# Side-chain requirements of a minibinder against octaprenyl diphosphate synthase

A single tryptophan stood out among the leucines and alanines of the largely helical site studied here, on octaprenyl diphosphate synthase from Gammaproteobacteria. The binder was an 83-residue protein with three helices.

Target sequence: MLDYSADGEQLGKNVGDDLNEGKPTLPLLHAMRHGTPEQAQMIRQAIEQGNGRHLLEPVLEAMNACGSLEWTRQRAEEEADKAIAALQVLPDTPWREALIGLAHIAVQRDR

Starting binder: SPEKLREFIRMILEAKESFERGIISAREALERIMDEAHRRLVEELGLSEEERERIREVLREAYENILRAAKPHHEIYYSSFNQ

Computed backbone of the complex, before any changes:
């Protein structure tokens, strides 16, 4: 179950905005593909039509039941690891270390 | 040099602040950071034309991965959605 703390309130605002704008983001796609047929139809319709903010609570419930946010966070960590691996071929300079630090920070700040 | 590193970090912080204030997008902020990183690497190491291009390609790859890591909730997946 999603937490109703300050982080949960920001999550709800972000997901509500995505639903209203019809954005097929990773967590929504994950929930659409792993939810019940009714949940999948609801999410698909919300994205196709837009103005889906009124569906926020059942969408968040579907995302929680599917583990969509944890899955998305793991994908973000995988991308950061790929960035760090790519940077390893750069010459050993403070610039490389600063970019590696940026990759770590990027994962911690996506909200 | 410590002074050059401090300048680079200051530029990163300025780009981040501009992003947080809504002045530029995350994509634009990362592009600025990567362009400056490339310039600094070229200046510091005296790279050949081939080495400069190779570094640019590495930075472009890292840029794409960092962008995906930073904005996984905001990447648009219309192709996956329509499947």
């Amino acid at each position: 179950m999603l937490d109703y703390s300050a982080d949960g309130e920001q999550l709800g605002k972000n997901v509500g905005d995505d639903l209203n704008e019809g954005k097929p983001t990773l967590p929504l796609l994950h929930a659409m593909r792993h939810g019940t047929p009714e949940q999948a139809q609801m999410i698909r319709q919300a994205i196709e039509q837009g103005n889906g903010r009124h569906l926020l609570e059942p969408v968040l419930e579907a995302m929680n039941a599917c583990g969509s946010l944890e899955w998305t966070r793991q994908r973000a960590e995988e991308e950061a690891d790929k960035a760090i691996a790519a940077l390893q071929v750069l010459p050993d300079t403070p610039w490389r270390e600063a970019l590696i630090g940026l990759a770590h920070i990027a994962v911690q700040r996506d909200r | 040099s410590p002074e050059k590193l401090r300048e680079f970090i200051r530029m990163i912080l300025e780009a981040k602040e501009s992003f947080e204030r809504g002045i530029i997008s995350a994509r634009e902020a990362l592009e600025r950071i990567m362009d400056e990183a490339h310039r600094r690497l070229v200046e510091e190491l005296g790279l050949s034309e081939e080495e400069r291009e190779r570094i640019r390609e590495v930075l472009r790859e890292a840029y794409e991965n960092i962008l995906r890591a930073a904005k996984p909730h905001h990447e648009i997946y219309y192709s996956s959605f329509n499947q």

All structures and binding effects were model predictions, and experiments might show otherwise. Each mutant was built on the baseline, the best design up to that point. Mutated residues belong to the binder, and the partners they contact belong to the target.

## Glu61Ser + Tyr78Ala

In the third helix, Glu61 rested against the target's Ala86, and Tyr78 against Pro24. The mutant was predicted to bind more weakly than the baseline. Neither shorter side chain kept a steady contact, and binder Phe81 lost some packing, suggesting that too little surface was now buried.

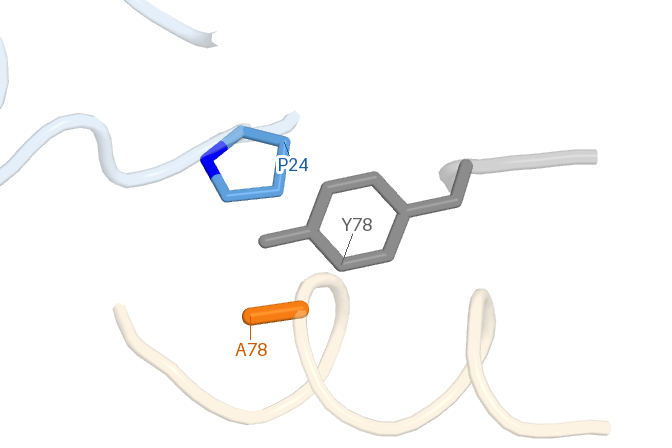
Tyr78Ala near target Pro24, with the old binder laid onto the new pose (old side chain gray, new orange, target residues blue). Here and below, any dashes link polar atoms that lie close in one sampled model; the text goes by what most predictions agree on, which may be fewer bonds.

## Ile55Val + Ala70Lys

Also in the third helix, Ile55 lay against Leu90, while Ala70 grazed Ala106. Prediction pointed to severe impairment, and no reliable pose emerged. A long, charged lysine may have suited this nonpolar surface poorly.

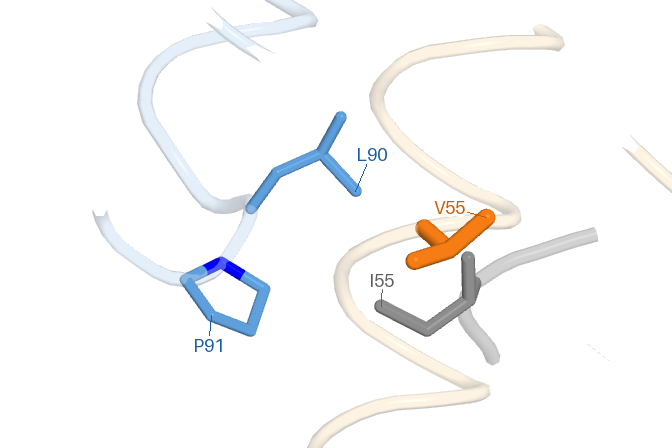
Ile55Val near target Leu90 and Pro91, overlaid on the earlier pose.

## Ile66Tyr + Ser80Glu

Ile66 sat among Ala83, Leu102 and Ala103, and the backbone of Ser80 hydrogen-bonded to Arg33. Binding was expected to be far weaker than the baseline's. The mutant could not be placed with confidence; crowding by the tyrosine was one possible cause.

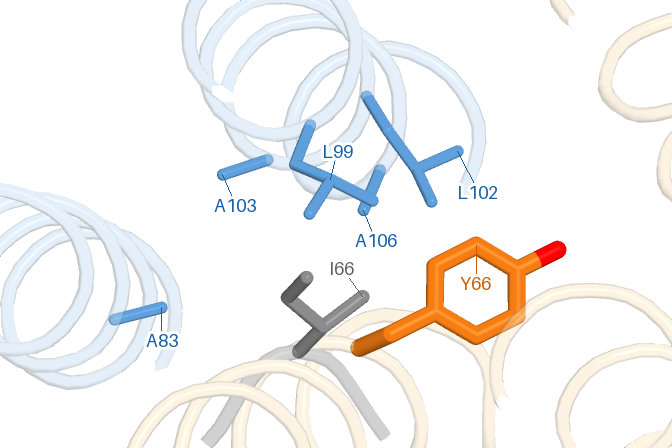
Ile66Tyr near target Ala83, Leu102 and Ala103, overlaid on the earlier pose.

## Ile66Thr + Lys71Met

The same isoleucine was replaced together with Lys71, which had no stable partner. The pair amounted to a large predicted loss, again without a dependable pose. Threonine, smaller and polar, probably filled the hydrophobic patch less well.

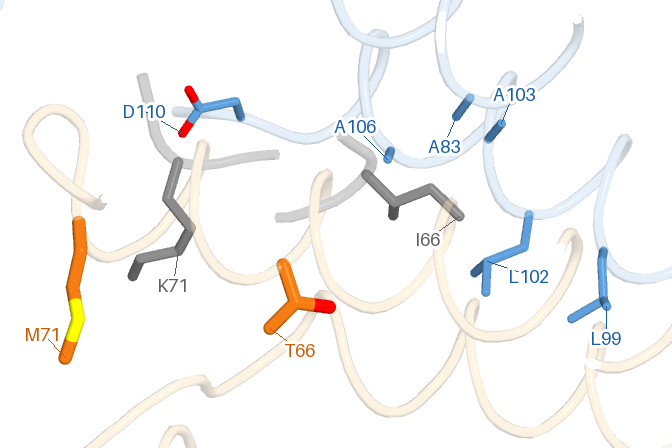
Ile66Thr + Lys71Met with target Ala83, Leu102, Ala103 and Asp110, overlaid on the earlier pose.

## Lys71His + Phe81Tyr

Unlike the unengaged Lys71, Phe81 in the binder's terminal loop contacted Pro24, Leu29, Met32, Arg44, Ile47 and Glu48. These mutations sharply lowered predicted affinity and left the pose uncertain. An added hydroxyl may have been hard to accommodate while the ring was so enclosed.

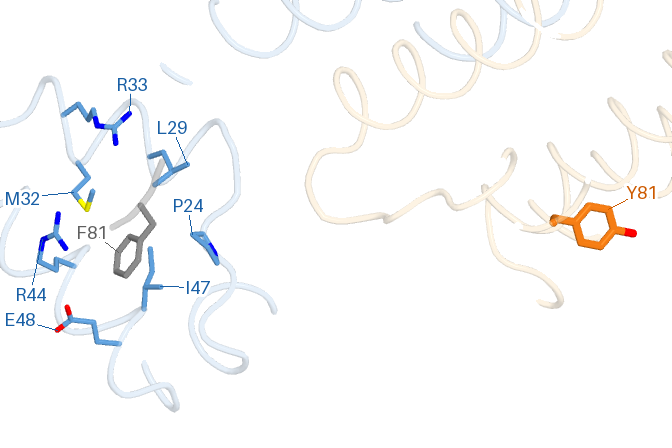
Phe81Tyr among target Pro24, Leu29, Met32 and Ile47, overlaid on the earlier pose.

## Leu59Ile + Asn65Gln

Midway along the third helix, Leu59 skimmed Leu87, Leu90 and Leu99, while Asn65 hydrogen-bonded to Glu79 and leaned on Lys82 and Ala83. Against the baseline, modelled binding was much weaker, with no convincing pose. The longer glutamine might have misplaced the hydrogen bond, though altered branching at position 59 could also have mattered.

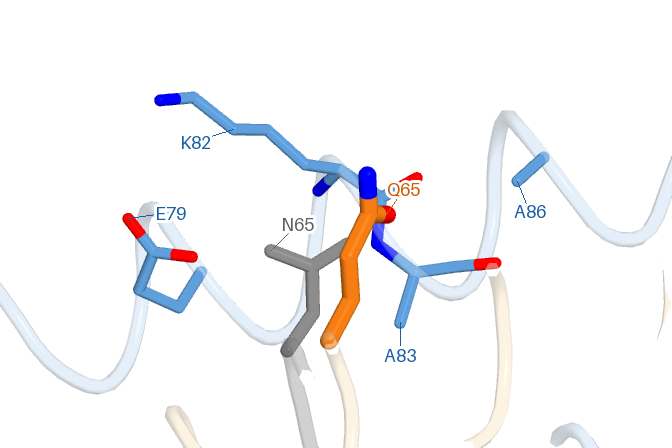
Asn65Gln near target Glu79, Lys82, Ala83 and Ala86.

## Lys4Val + Phe81Val

Lys4, in the first helix, lay against the site's tryptophan, Trp95, and Phe81 occupied the cluster around Leu29. Major impairment was predicted, and no trustworthy complex formed. Valine was plausibly too short to replace either side chain.

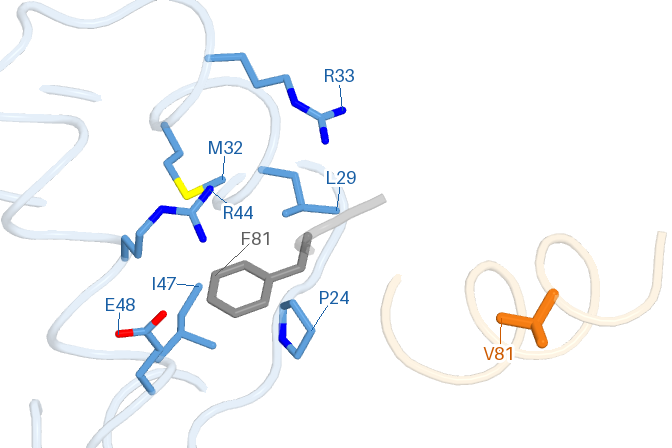
Phe81Val among target Pro24, Leu29, Met32 and Ile47, overlaid on the earlier pose.

## Ile33Trp + Ala37Tyr

In the second helix, Ile33 met Leu102 and Ala37 met Leu99. Expected binding fell far below the baseline's, and the pose was unresolved. Two large rings probably could not fit where the helices already lay close together.

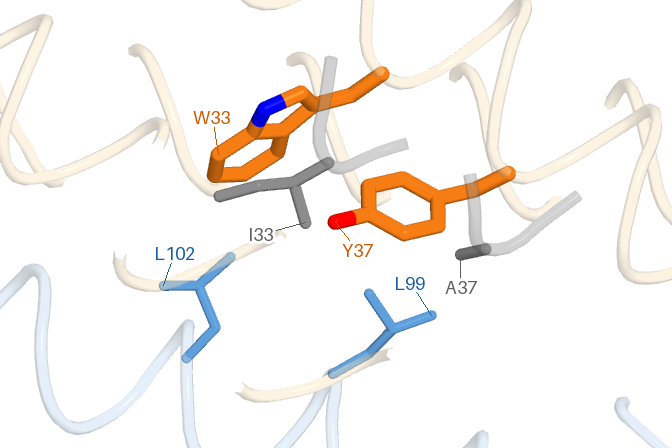
Ile33Trp + Ala37Tyr facing target Leu99 and Leu102.

## Ile55Val + Asn65His

Ile55 covered Leu90, and Asn65 supplied the hydrogen bond to Glu79. The combination was a predicted gain and became the baseline. Val55 and His65 kept their predecessors' partners, while binder Tyr77 and Phe81 shed some packing, so the contacts did not explain the gain. Valine's acceptance here implicated Ala70Lys in the earlier loss.

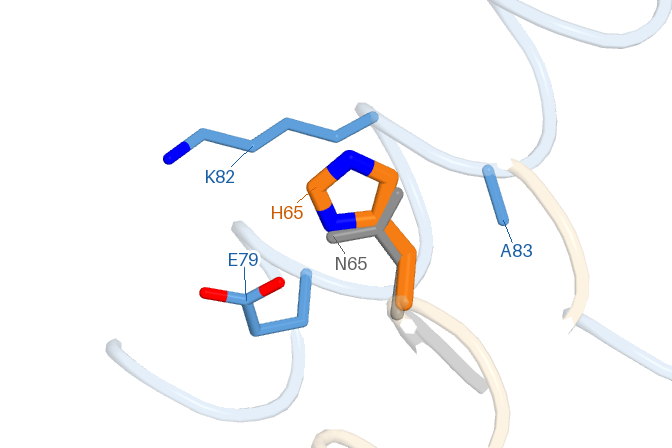
Asn65His beside target Glu79, Lys82 and Ala83.

## Ala70Val + Phe81His

Ala70 grazed Ala106, and Phe81 now rested on Leu29 and Arg33. Predicted affinity was essentially unchanged, and the baseline was retained. Val70 remained marginal and His81 found no lasting partner, suggesting that position 81 had come to matter less.

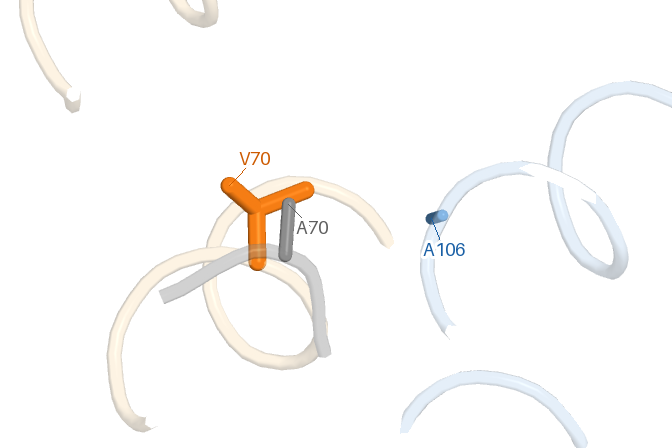
Ala70Val beside target Ala106.

## Ile66Tyr + Gln83Tyr

Ile66 still contacted Ala83, Leu102 and Ala103, whereas the binder's last residue, Gln83, was free. The mutant was computed to bind more weakly than the baseline. Tyr66 kept those partners and hydrogen-bonded to the Leu99 backbone, and Tyr83 reached Pro24. Strain from the bulkier residue at position 66 may have outweighed these additions.

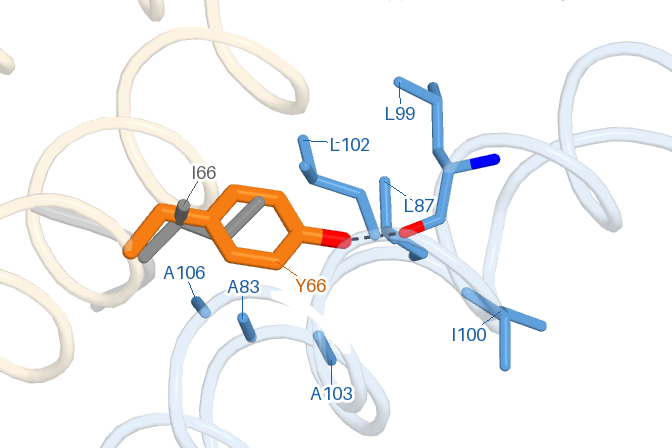
Ile66Tyr among target Ala83, Leu99, Leu102 and Ala103.

## Pro72Tyr + Ile76His

Late in the third helix, Pro72 only brushed Leu26, Pro27 and Thr72, and Ile76 had no steady partner. Prediction indicated an improvement, and both mutations were carried forward. The pose shifted: Tyr72 settled against Leu26, Arg75, Ala76 and Glu79, and His76 against Leu69 and Arg73. Binder Lys16 gained a hydrogen bond to the Gln108 backbone, while binder Leu41 and His73 met Leu90 and Val107, respectively. The rings probably filled unused space, and removing proline may have steadied the helix.

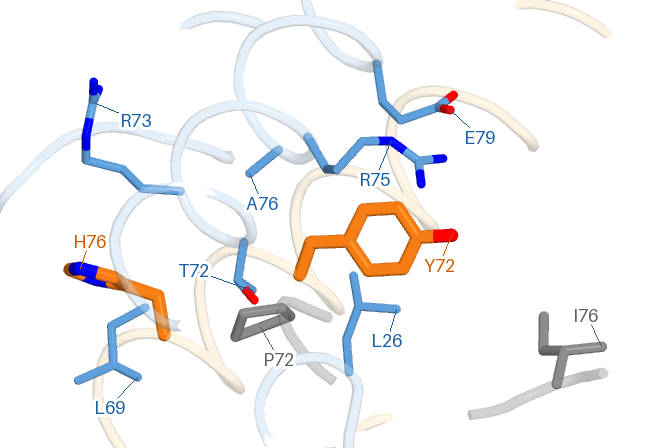
Pro72Tyr + Ile76His with target Leu26, Leu69, Arg73, Arg75, Ala76 and Glu79.

## Lys16Arg + Ser80Phe

Lys16, in the first helix, lay along Ile105 and bonded to the Gln108 backbone, while Ser80 now touched Lys23. Binding was expected to be weaker than the baseline's. Arg16 merely brushed Ile105, Phe80 had no stable partner, and binder Leu41 left Leu90. Preserving the positive charge was apparently insufficient to preserve the hydrogen bond.

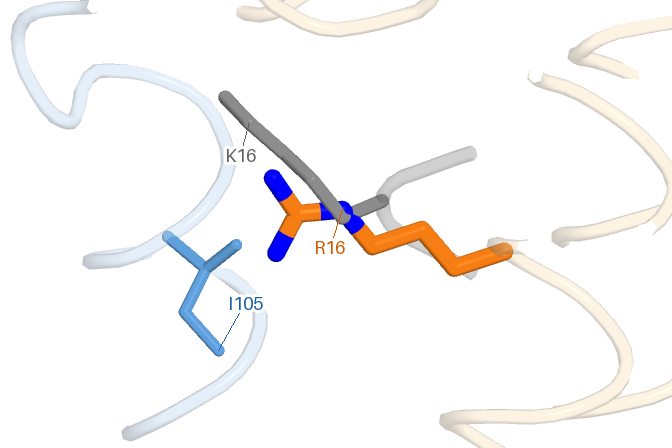
Lys16Arg near target Ile105, with the old binder laid onto the new pose.

## Glu20Lys + Phe81Tyr

Glu20, in the first helix, sat near the like-charged Asp110, and Phe81 was by now disengaged. The pair made no appreciable predicted difference and was not kept. Lys20 formed a salt bridge with Asp110, and Tyr81 grazed Leu11. Water may have screened the charges enough to make the bridge worth little.

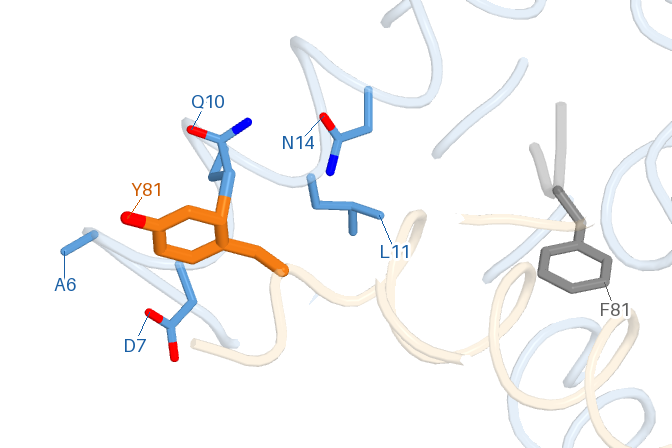
Phe81Tyr near target Gln10, Leu11 and Asn14, with the old binder laid onto the new pose.

## Val58Ile + His73Asn

In the third helix, Val58 contacted Val89 and Leu90, and His73 contacted Val107. The mutations raised predicted affinity and entered the baseline. Ile58 kept both partners, while Asn73 touched Ala106 and Val107 and hydrogen-bonded to the Gln108 backbone. Binder Lys16 now bonded to the Arg109 backbone, and binder Glu20 and His76 gained packing. A firmer hold on the target's tail was a likely contributor, although isoleucine's extra carbon may also have helped.

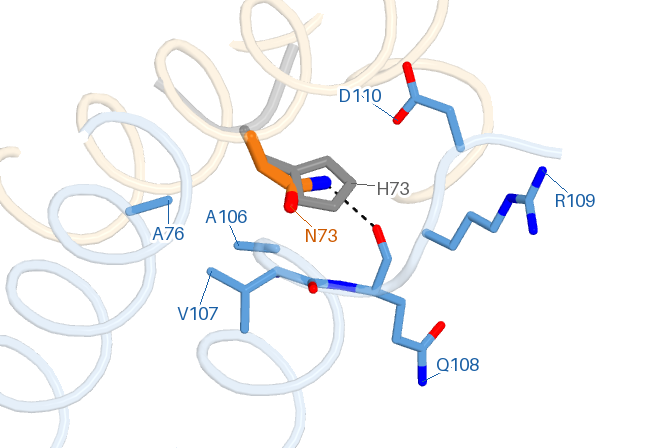
His73Asn beside target Ala106, Val107 and Gln108.

## Asn73Tyr + Glu75Leu

Asn73 held the Gln108 backbone, and nearby Glu75 touched Thr25 and hydrogen-bonded to the Leu26 backbone. Modelled binding was far weaker than the baseline's. Tyr73 contacted Val107 and Gln108 without the hydrogen bond, Leu75 disengaged, and binder Lys16 lost its bond to Arg109. Exposed backbone groups here seemed to require suitably sized polar partners.

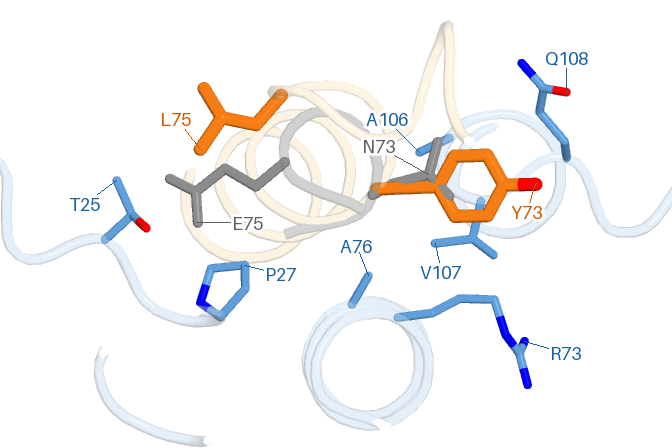
Asn73Tyr + Glu75Leu with target Thr25, Val107 and Gln108.

## Ala62Ile + Ala69Gly

In the middle of the third helix, Ala62 met Leu87, and Ala69 met Glu79 and Ala80. The predicted result was an impairment. Ile62 added Ala86, but Gly69 made only glancing contacts, and binder Lys16, Leu41 and His76 each lost an interaction. Added bulk at one position and a flexible glycine at the other may have unseated the helix.

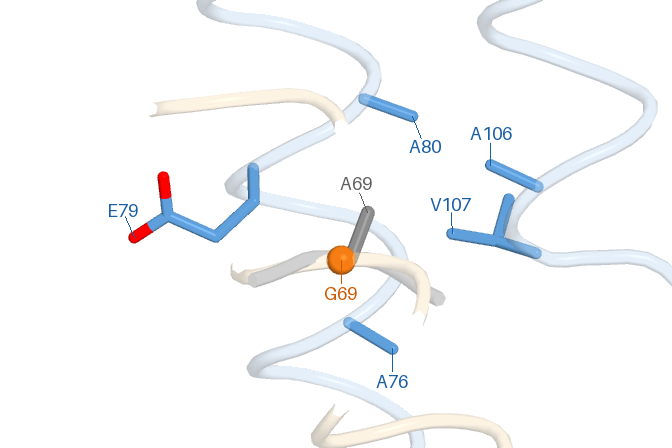
Ala69Gly near target Ala76, Glu79, Ala80, Ala106 and Val107.

## His65Asn + Ala69Arg

His65 bonded to Glu79 and leaned on Lys82 and Ala83, with Ala69 close against Glu79 and Ala80. Binding was expected to be much weaker than the baseline's, and no credible pose remained. Since asparagine had been accommodated in the starting design, arginine's bulk was the likelier cause.

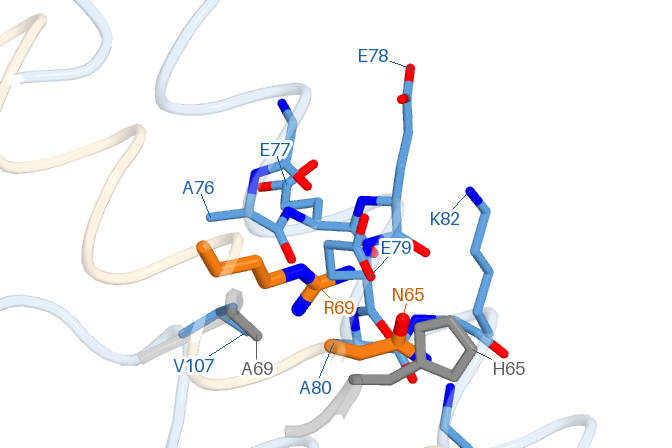
His65Asn + Ala69Arg with target Glu79, Ala80, Lys82 and Ala83, overlaid on the earlier pose.

## The resulting design

The best design carried Ile55Val + Val58Ile + Asn65His + Pro72Tyr + His73Asn + Ile76His. It was predicted to bind far better than the starting design, through a confidently modelled interface.

Final binder: SPEKLREFIRMILEAKESFERGIISAREALERIMDEAHRRLVEELGLSEEERERVREILREAYEHILRAAKYNHEHYYSSFNQ

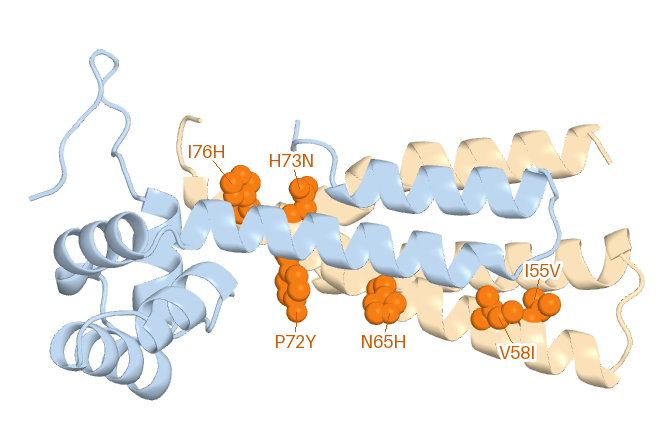
The final complex, with the target pale blue, the binder pale orange and side chains differing from the start as orange spheres.

## What the target favored

Because mutations came in pairs, individual preferences remained inferences. The predictions favored hydrophobic coverage of the target's Leu90, Trp95, Leu99 and Leu102, supplied by binder residues including Leu5, Phe8, Ile33, Met34, Leu41, Val55 and Ile58. Close helix contacts suited alanine at binder positions 37, 62 and 69 and isoleucine at 66, whereas there was room for rings at 72 and 76.

Around this core, the models favored well-placed polar groups: binder His65 and Arg68 against the target's Glu79, and binder Lys16, Asn73 and Glu75 against the target's backbone at Arg109, Gln108 and Leu26, respectively. They argued against large rings at binder positions 33, 37 and 66, long charged residues at 69 and 70, and replacement of the backbone-binding side chains. Neither a new salt bridge nor additional contacts guaranteed stronger predicted binding.